# Edits to a nanobody against lactoylglutathione lyase

The target was lactoylglutathione lyase from Gammaproteobacteria.

Target sequence: MTVLNCVHHINFIVADIDAAVEAYQSTLGLGPFEYEELPQRGVATARARVGDAWIVLVSPHDEHSVAGRHLKDHGEGFFLLSFGVDNLDQAVAEFAQRGVTPIESSARSGILGWRVADLETEDSLSVRFHLTQAD

Starting nanobody, numbered sequentially along the chain: QVQLVESGGALVQPGGSLRLSCAASGFTVSKHSMRWYRQAPGKEREWVAGMFKNPGLTSYEDSVKGRFTISRDDARNTVYLQMNSLKPEDTAVYYCNVNNKGFYWGQGTQVTVSS

Predicted starting complex, target first:
Amino acid sequence: MTVLNCVHHINFIVADIDAAVEAYQSTLGLGPFEYEELPQRGVATARARVGDAWIVLVSPHDEHSVAGRHLKDHGEGFFLLSFGVDNLDQAVAEFAQRGVTPIESSARSGILGWRVADLETEDSLSVRFHLTQAD
Amino acid sequence: QVQLVESGGALVQPGGSLRLSCAASGFTVSKHSMRWYRQAPGKEREWVAGMFKNPGLTSYEDSVKGRFTISRDDARNTVYLQMNSLKPEDTAVYYCNVNNKGFYWGQGTQVTVSS
């Protein structure tokens, strides 16, 4: 039984949120973008809808945040893919049974009320994944 | 070479006002998102206010909304933080910040709100 419903969003690390929005708009026609500051994560974000998924540009302004360390170590580019789930708490419990425990053991608020949980997959899969429950 | 220099910090009484300045060189402030942070003694640096490149797109930490206003003067390449109705909990070193292919901070300016 699969608990993953969809690709909910894909995040890209960018250095300058304003320059990146302009580049994505002019190059891909992507937009309109919805901006949000997430100071608890030390980032600014801009998201645009593509079909049923979101593209999210993430610009760190705290170099010690997860996103800030990623920018320093890897530069701009792909950051993570988040899968949509119907029930985040149930999904986290099912992944724990598979031995994949979230780094943070509880869901947290994300962009515009998205509830997200990180999966500890980077060592095994070389890619960062999240789970997202959107209302 | 990107540089940020804050000024305008002072000792003021509760209820007072200050305007902080962040003079920028090595880049054009109107082409980047600019931010103010503060750090109180023994605490981590916290975000206070931000201005996206579009000047109507500003945001504020909840405790300063309605009291602080971020703005910029493109001709002087300078960002401001107007602080009104100051409270003792606003006491901190204030820093401006830009992420322009790297994280750049000013040296900070001390704001002290004390009776």
């Amino acid at each position: 039984m699969t608990v993953l419903n969809c690709v909910h969003h894909i995040n890209f690390i960018v250095a300058d949120i304003d320059a990146a929005v302009e580049a994505y708009q002019s190059t891909l026609g992507l937009g309109p973008f919805e901006y949000e500051e997430l100071p608890q994560r030390g980032v600014a974000t801009a998201r645009a809808r593509v079909g049923d998924a979101w593209i999210v540009l993430v610009s760190p302004h705290d170099e010690h945040s997860v996103a800030g360390r990623h920018l320093k170590d890897h530069g701009e580019g792909f950051f993570l893919l988040s899968f949509g789930v119907d029930n985040l708490d149930q999904a986290v419990a099912e992944f724990a049974q598979r031995g994949v425990t979230p780094i943070e053991s509880s869901a947290r608020s994300g962009i515009l009320g998205w509830r997200v949980a990180d999966l500890e997959t980077e060592d095994s899969l070389s890619v960062r994944f999240h789970l997202t429950q959107a209302d | 070479q990107v540089q940020l220099v804050e000024s305008g910090g002072a000792l003021v009484q509760p209820g007072g006002s200050l305007r902080l300045s962040c003079a920028a060189s090595g880049f054009t402030v109107s082409k980047h998102s600019m931010r103010w942070y503060r750090q109180a003694p023994g605490k981590e640096r916290e975000w206070v206010a931000g201005m996206f490149k579009n000047p109507g797109l500003t945001s504020y930490e909840d405790s300063v909304k309605g009291r602080f206003t971020i703005s910029r003067d493109d001709a002087r390449n300078t960002v401001y933080l107007q602080m009104n109705s100051l409270k003792p909990e606003d006491t901190a070193v204030y820093y401006c910040n830009v992420n322009n292919k790297g994280f750049y901070w000013g040296q900070g300016t001390q704001v002290t709100v004390s009776s």

All structures and binding outcomes here were predicted, with no measured affinities behind them.

Round 1. The starting nanobody received K53A and N100I. Lys53 in CDR2 had touched target Asp18 and formed a salt bridge with target Glu22; Asn100 in CDR3 had no steady partner. Computed binding went up sharply, and this design became the running best. Ala53 kept the packing and backbone hydrogen bond to Asp18, while Ile100 grazed target Asp16. The salt bridge appeared dispensable, but the contacts did not explain the gain, and neither edit could be credited alone.

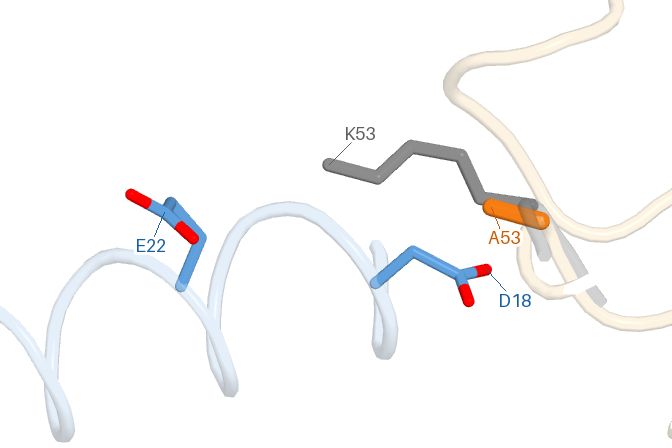
K53A beside target Asp18 and Glu22, with the old side chain gray, the new one orange and target residues blue. These views use one predicted model apiece and draw its polar contacts as dashes; the description keeps to bonds found in a majority of the models.

Round 2. R35K changed a CDR1 arginine that formed a salt bridge with target Glu37 and lay against target His61. The variant came out far behind the running best in the prediction. It could not be placed reliably on the target. Since lysine retained the positive charge, arginine's reach or flat guanidinium group probably mattered.

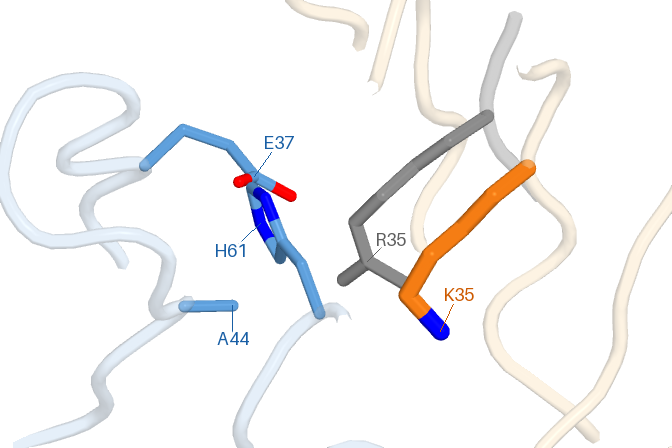
R35K with target Glu37, Ala44 and His61.

Round 3. R35L put leucine at the same site, beside target Glu37 and His61. Computed binding went down steeply. No dependable binding mode emerged, suggesting that a shorter, nonpolar side chain could not replace arginine either.

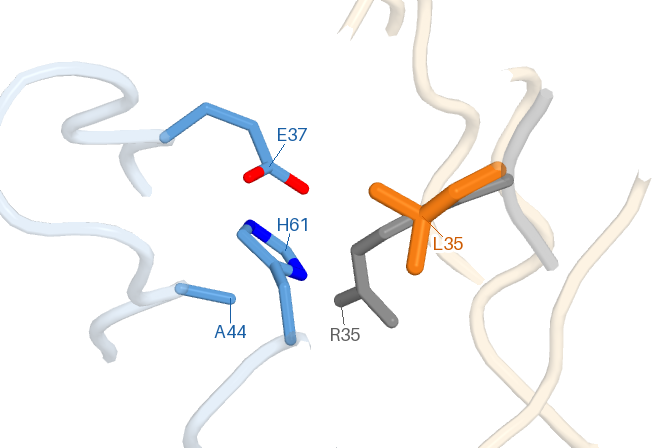
R35L with target Glu37, Ala44 and His61.

Round 4. F52W was paired with N97L. Phe52 in CDR2 had rested against target Ile17, Tyr35, Glu36, Glu37 and Ala44, while Asn97 in CDR3 had only brushed target His61. The pair came out behind in the prediction. Leu97 packed against His61, and Trp52 lost Ile17 but kept the other neighbors. The larger ring may have fitted less well, although neither edit was isolated.

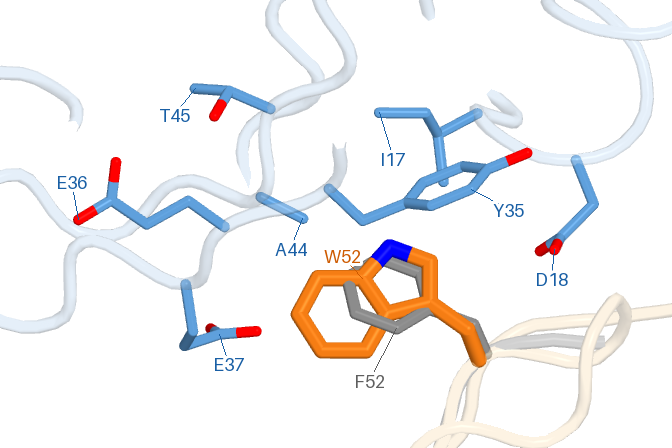
F52W among target Ile17, Tyr35, Glu36, Glu37 and Ala44.

Round 5. S33F replaced a CDR1 serine that hydrogen-bonded to target Asp18 through both backbone and side chain. Computed binding went far down, and no trustworthy complex was modelled. Phenylalanine removed the hydroxyl and probably crowded this close polar contact.

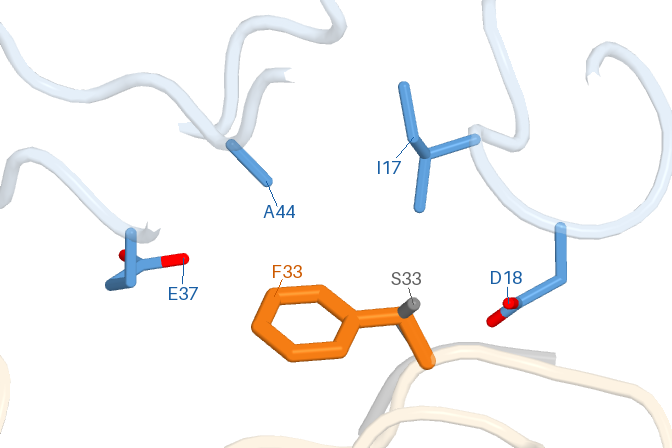
S33F near target Ile17, Asp18, Glu37 and Ala44.

Round 6. N97Y introduced an aromatic ring where asparagine had lightly touched target His61. In the prediction, it came out behind the running best. Tyr97 lay against His61, but binder Tyr37 lost its hydrogen bond to that residue's backbone, and binder Trp47 lost contact with it. Added bulk may have disturbed the fit there, though these losses need not have caused the decline.

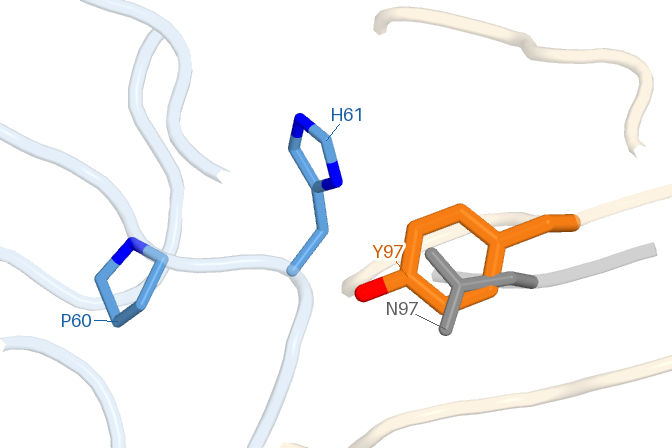
N97Y beside target Pro60 and His61.

Round 7. K31H and K101Y replaced lysines in CDR1 and CDR3 that skimmed target Asp18 and Ala15, respectively. Computed binding stayed about level, and the edits were not kept. His31 remained marginal, while Tyr101 packed against target Ala15 and Asp16. Binder Tyr37 and Trp47 lost the same contacts as in round 6, so either the new packing offset them or they mattered little.

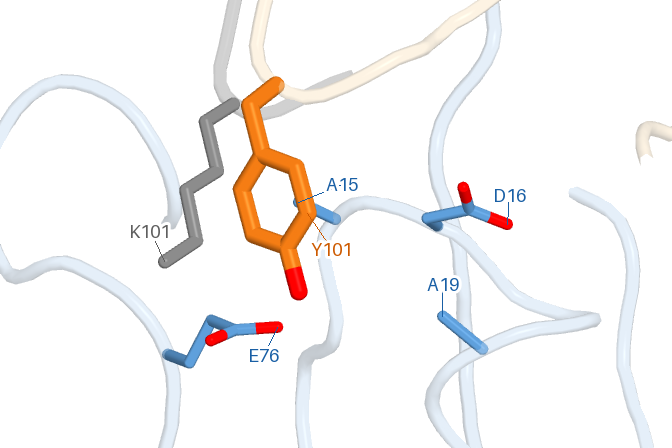
K101Y near target Ala15, Asp16, Ala19 and Glu76.

Round 8. F52E substituted glutamate for the ring lying on target Ile17, Tyr35, Glu36, Glu37 and Ala44. The design came out far behind in the prediction, with no reliable placement. The likely causes were lost aromatic packing and a negative charge beside the target's glutamates.

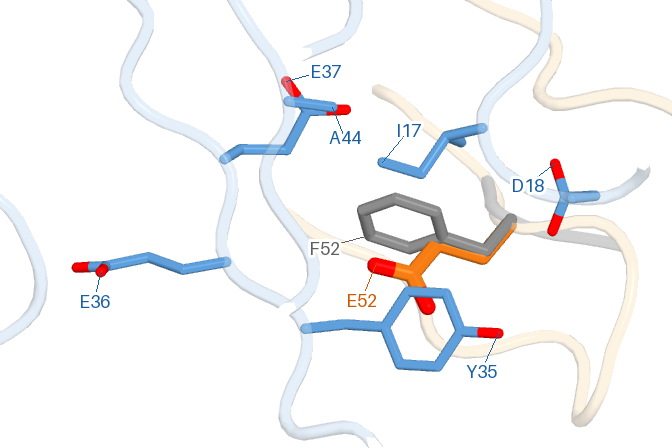
F52E laid onto the earlier design's pose, with target Ile17, Tyr35, Glu36, Glu37 and Ala44.

Round 9. A53V enlarged the alanine that touched target Asp18 and bonded to it through the backbone. Computed binding went down. Val53 still touched Asp18 but lacked the hydrogen bond, perhaps because its branched side chain displaced the backbone.

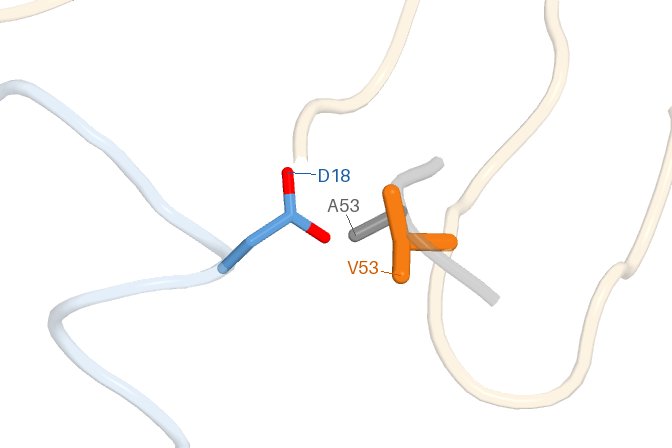
A53V beside target Asp18.

Round 10. S33D and F52L altered both the serine bonded to target Asp18 and the ring beside target Ile17 and Tyr35. Together they sent computed binding far down, leaving the binding mode uncertain. Asp33 may have been repelled by Asp18, and Leu52 may have covered less surface, but their effects could not be separated.

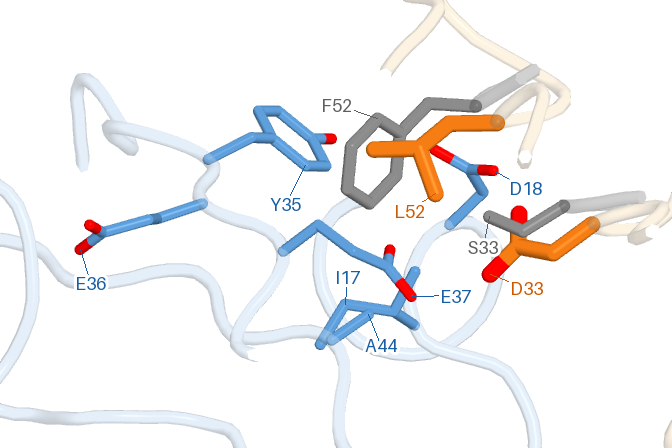
F52L and S33D with target Ile17, Asp18, Tyr35 and Glu37.

Round 11. H32Y was combined with K101G. His32 in CDR1 had hydrogen-bonded to target Asp16, whereas Lys101 had scarcely reached target Ala15. This variant came out far behind in the prediction and had no convincing docked structure. Loss of the histidine's bond, a more flexible CDR3, or both could have been responsible.

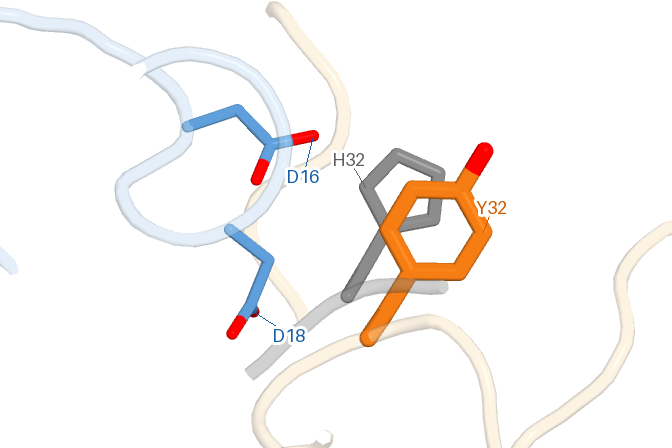
H32Y beside target Asp16 and Asp18.

Round 12. R35S and N99F replaced the arginine contacting target Glu37 and His61 and a CDR3 asparagine bonded to the backbones of target Ala15 and Pro60. Computed binding went down heavily, and new contacts could not be assigned. Given rounds 2 and 3, losing Arg35 may have sufficed, leaving the effect of Phe99 unknown.

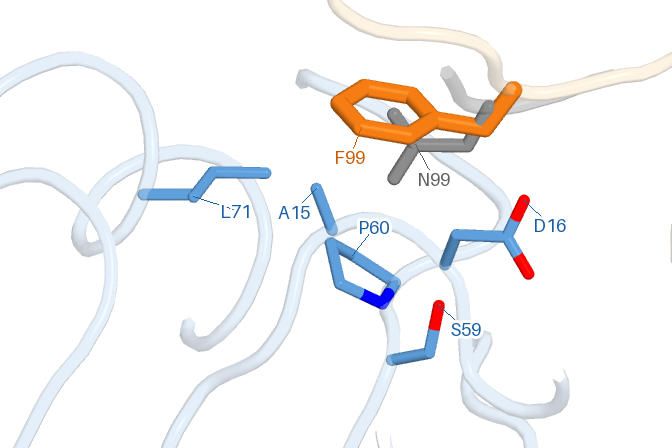
N99F near target Ala15, Asp16, Ser59, Pro60 and Leu71.

Round 13. L57R and F103L were made together. Leu57 in CDR2 had leaned on target Tyr35, and Phe103 in CDR3 on target Pro60, His61, Glu63 and Leu71. Computed binding was essentially unchanged, so the running best stood. Arg57 hydrogen-bonded to the Tyr35 backbone, and Leu103 touched target His61, Asp62 and Glu63. Both sites seemed tolerant, unless opposing effects cancelled.

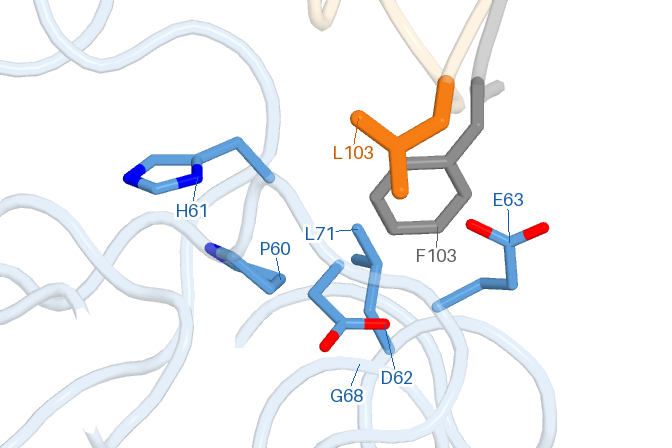
F103L with target Pro60, His61, Asp62, Glu63 and Leu71.

Round 14. F52Y added a hydroxyl to the ring seated against target Ile17, Tyr35, Glu36, Glu37 and Ala44. The edit came out far behind in the prediction. No reliable complex was available to show why, but the hydroxyl may have lacked room or a hydrogen-bonding partner.

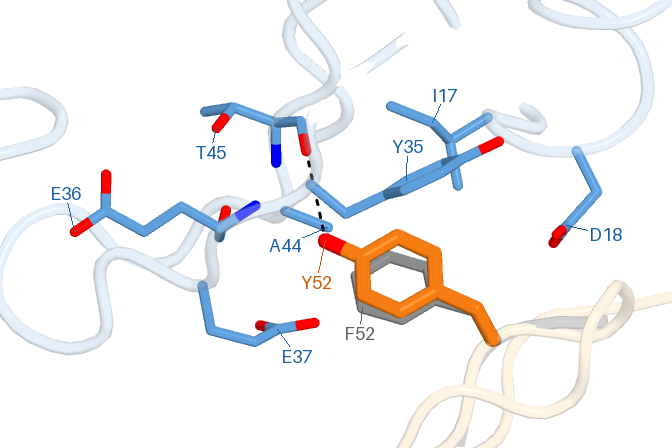
F52Y among target Ile17, Tyr35, Glu37, Ala44 and Thr45.

Round 15. N99T replaced the asparagine that touched target Ala15 and bonded to the backbones of Ala15 and Pro60. Computed binding went up by a large margin, and the edit was kept. Thr99 still touched Ala15, while bonding to the backbones of target Pro60 and His61. Binder Ile100 gained a backbone-to-backbone hydrogen bond with target Asp16, and binder Phe103 and Trp105 reached target Asp62. The shorter side chain probably let CDR3 settle better. This apparently outweighed losing the binder's Arg35 salt bridge, Tyr37 bond to the His61 backbone and Trp47 contact with His61.

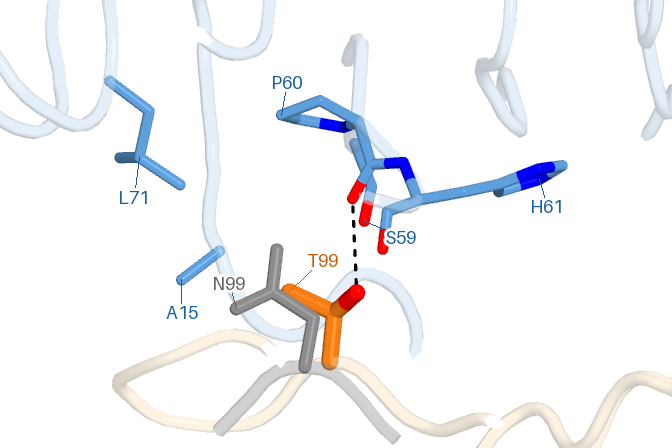
N99T with target Ala15, Ser59, Pro60, His61 and Leu71.

The best design overall carried K53A, N99T and N100I. It came out far ahead of the start in the prediction, with a confidently modelled interface.

Final sequence: QVQLVESGGALVQPGGSLRLSCAASGFTVSKHSMRWYRQAPGKEREWVAGMFANPGLTSYEDSVKGRFTISRDDARNTVYLQMNSLKPEDTAVYYCNVTIKGFYWGQGTQVTVSS

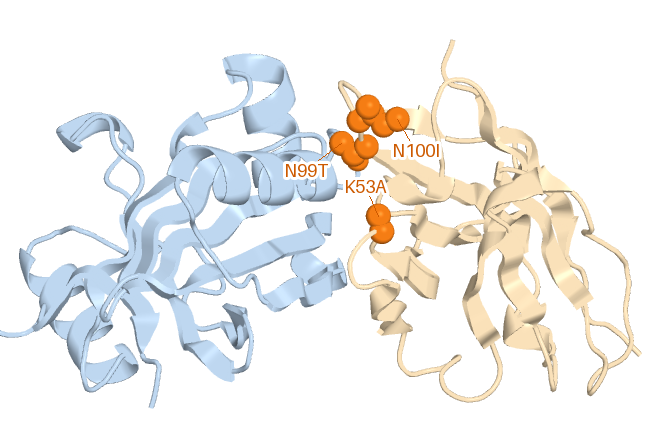
The final complex, with the target pale blue, the binder pale orange and the side chains changed by K53A, N99T and N100I as orange spheres.

The predictions favored compact binder residues against the target's Ala15 to Asp18 stretch: a hydrogen-bonding Ser33, a small Ala53 with its backbone bonded to Asp18, and a short, polar Thr99 that also reached the backbone of target Pro60 and His61. Binder His32 and the Ile100 backbone bonded to target Asp16, though neither position was edited alone. The target patch around Ile17, Tyr35 and Ala44 favored phenylalanine at binder position 52. Target His61 was met by binder Tyr37 and Arg35, the arginine being preferred to lysine or leucine even though its salt bridge was absent from the final model.

The predictions argued against replacing binder Arg35, making position 52 more polar, or adding bulk at positions 33, 53 and 97. Positions 31, 57, 101 and 103 accepted paired edits without a predicted gain.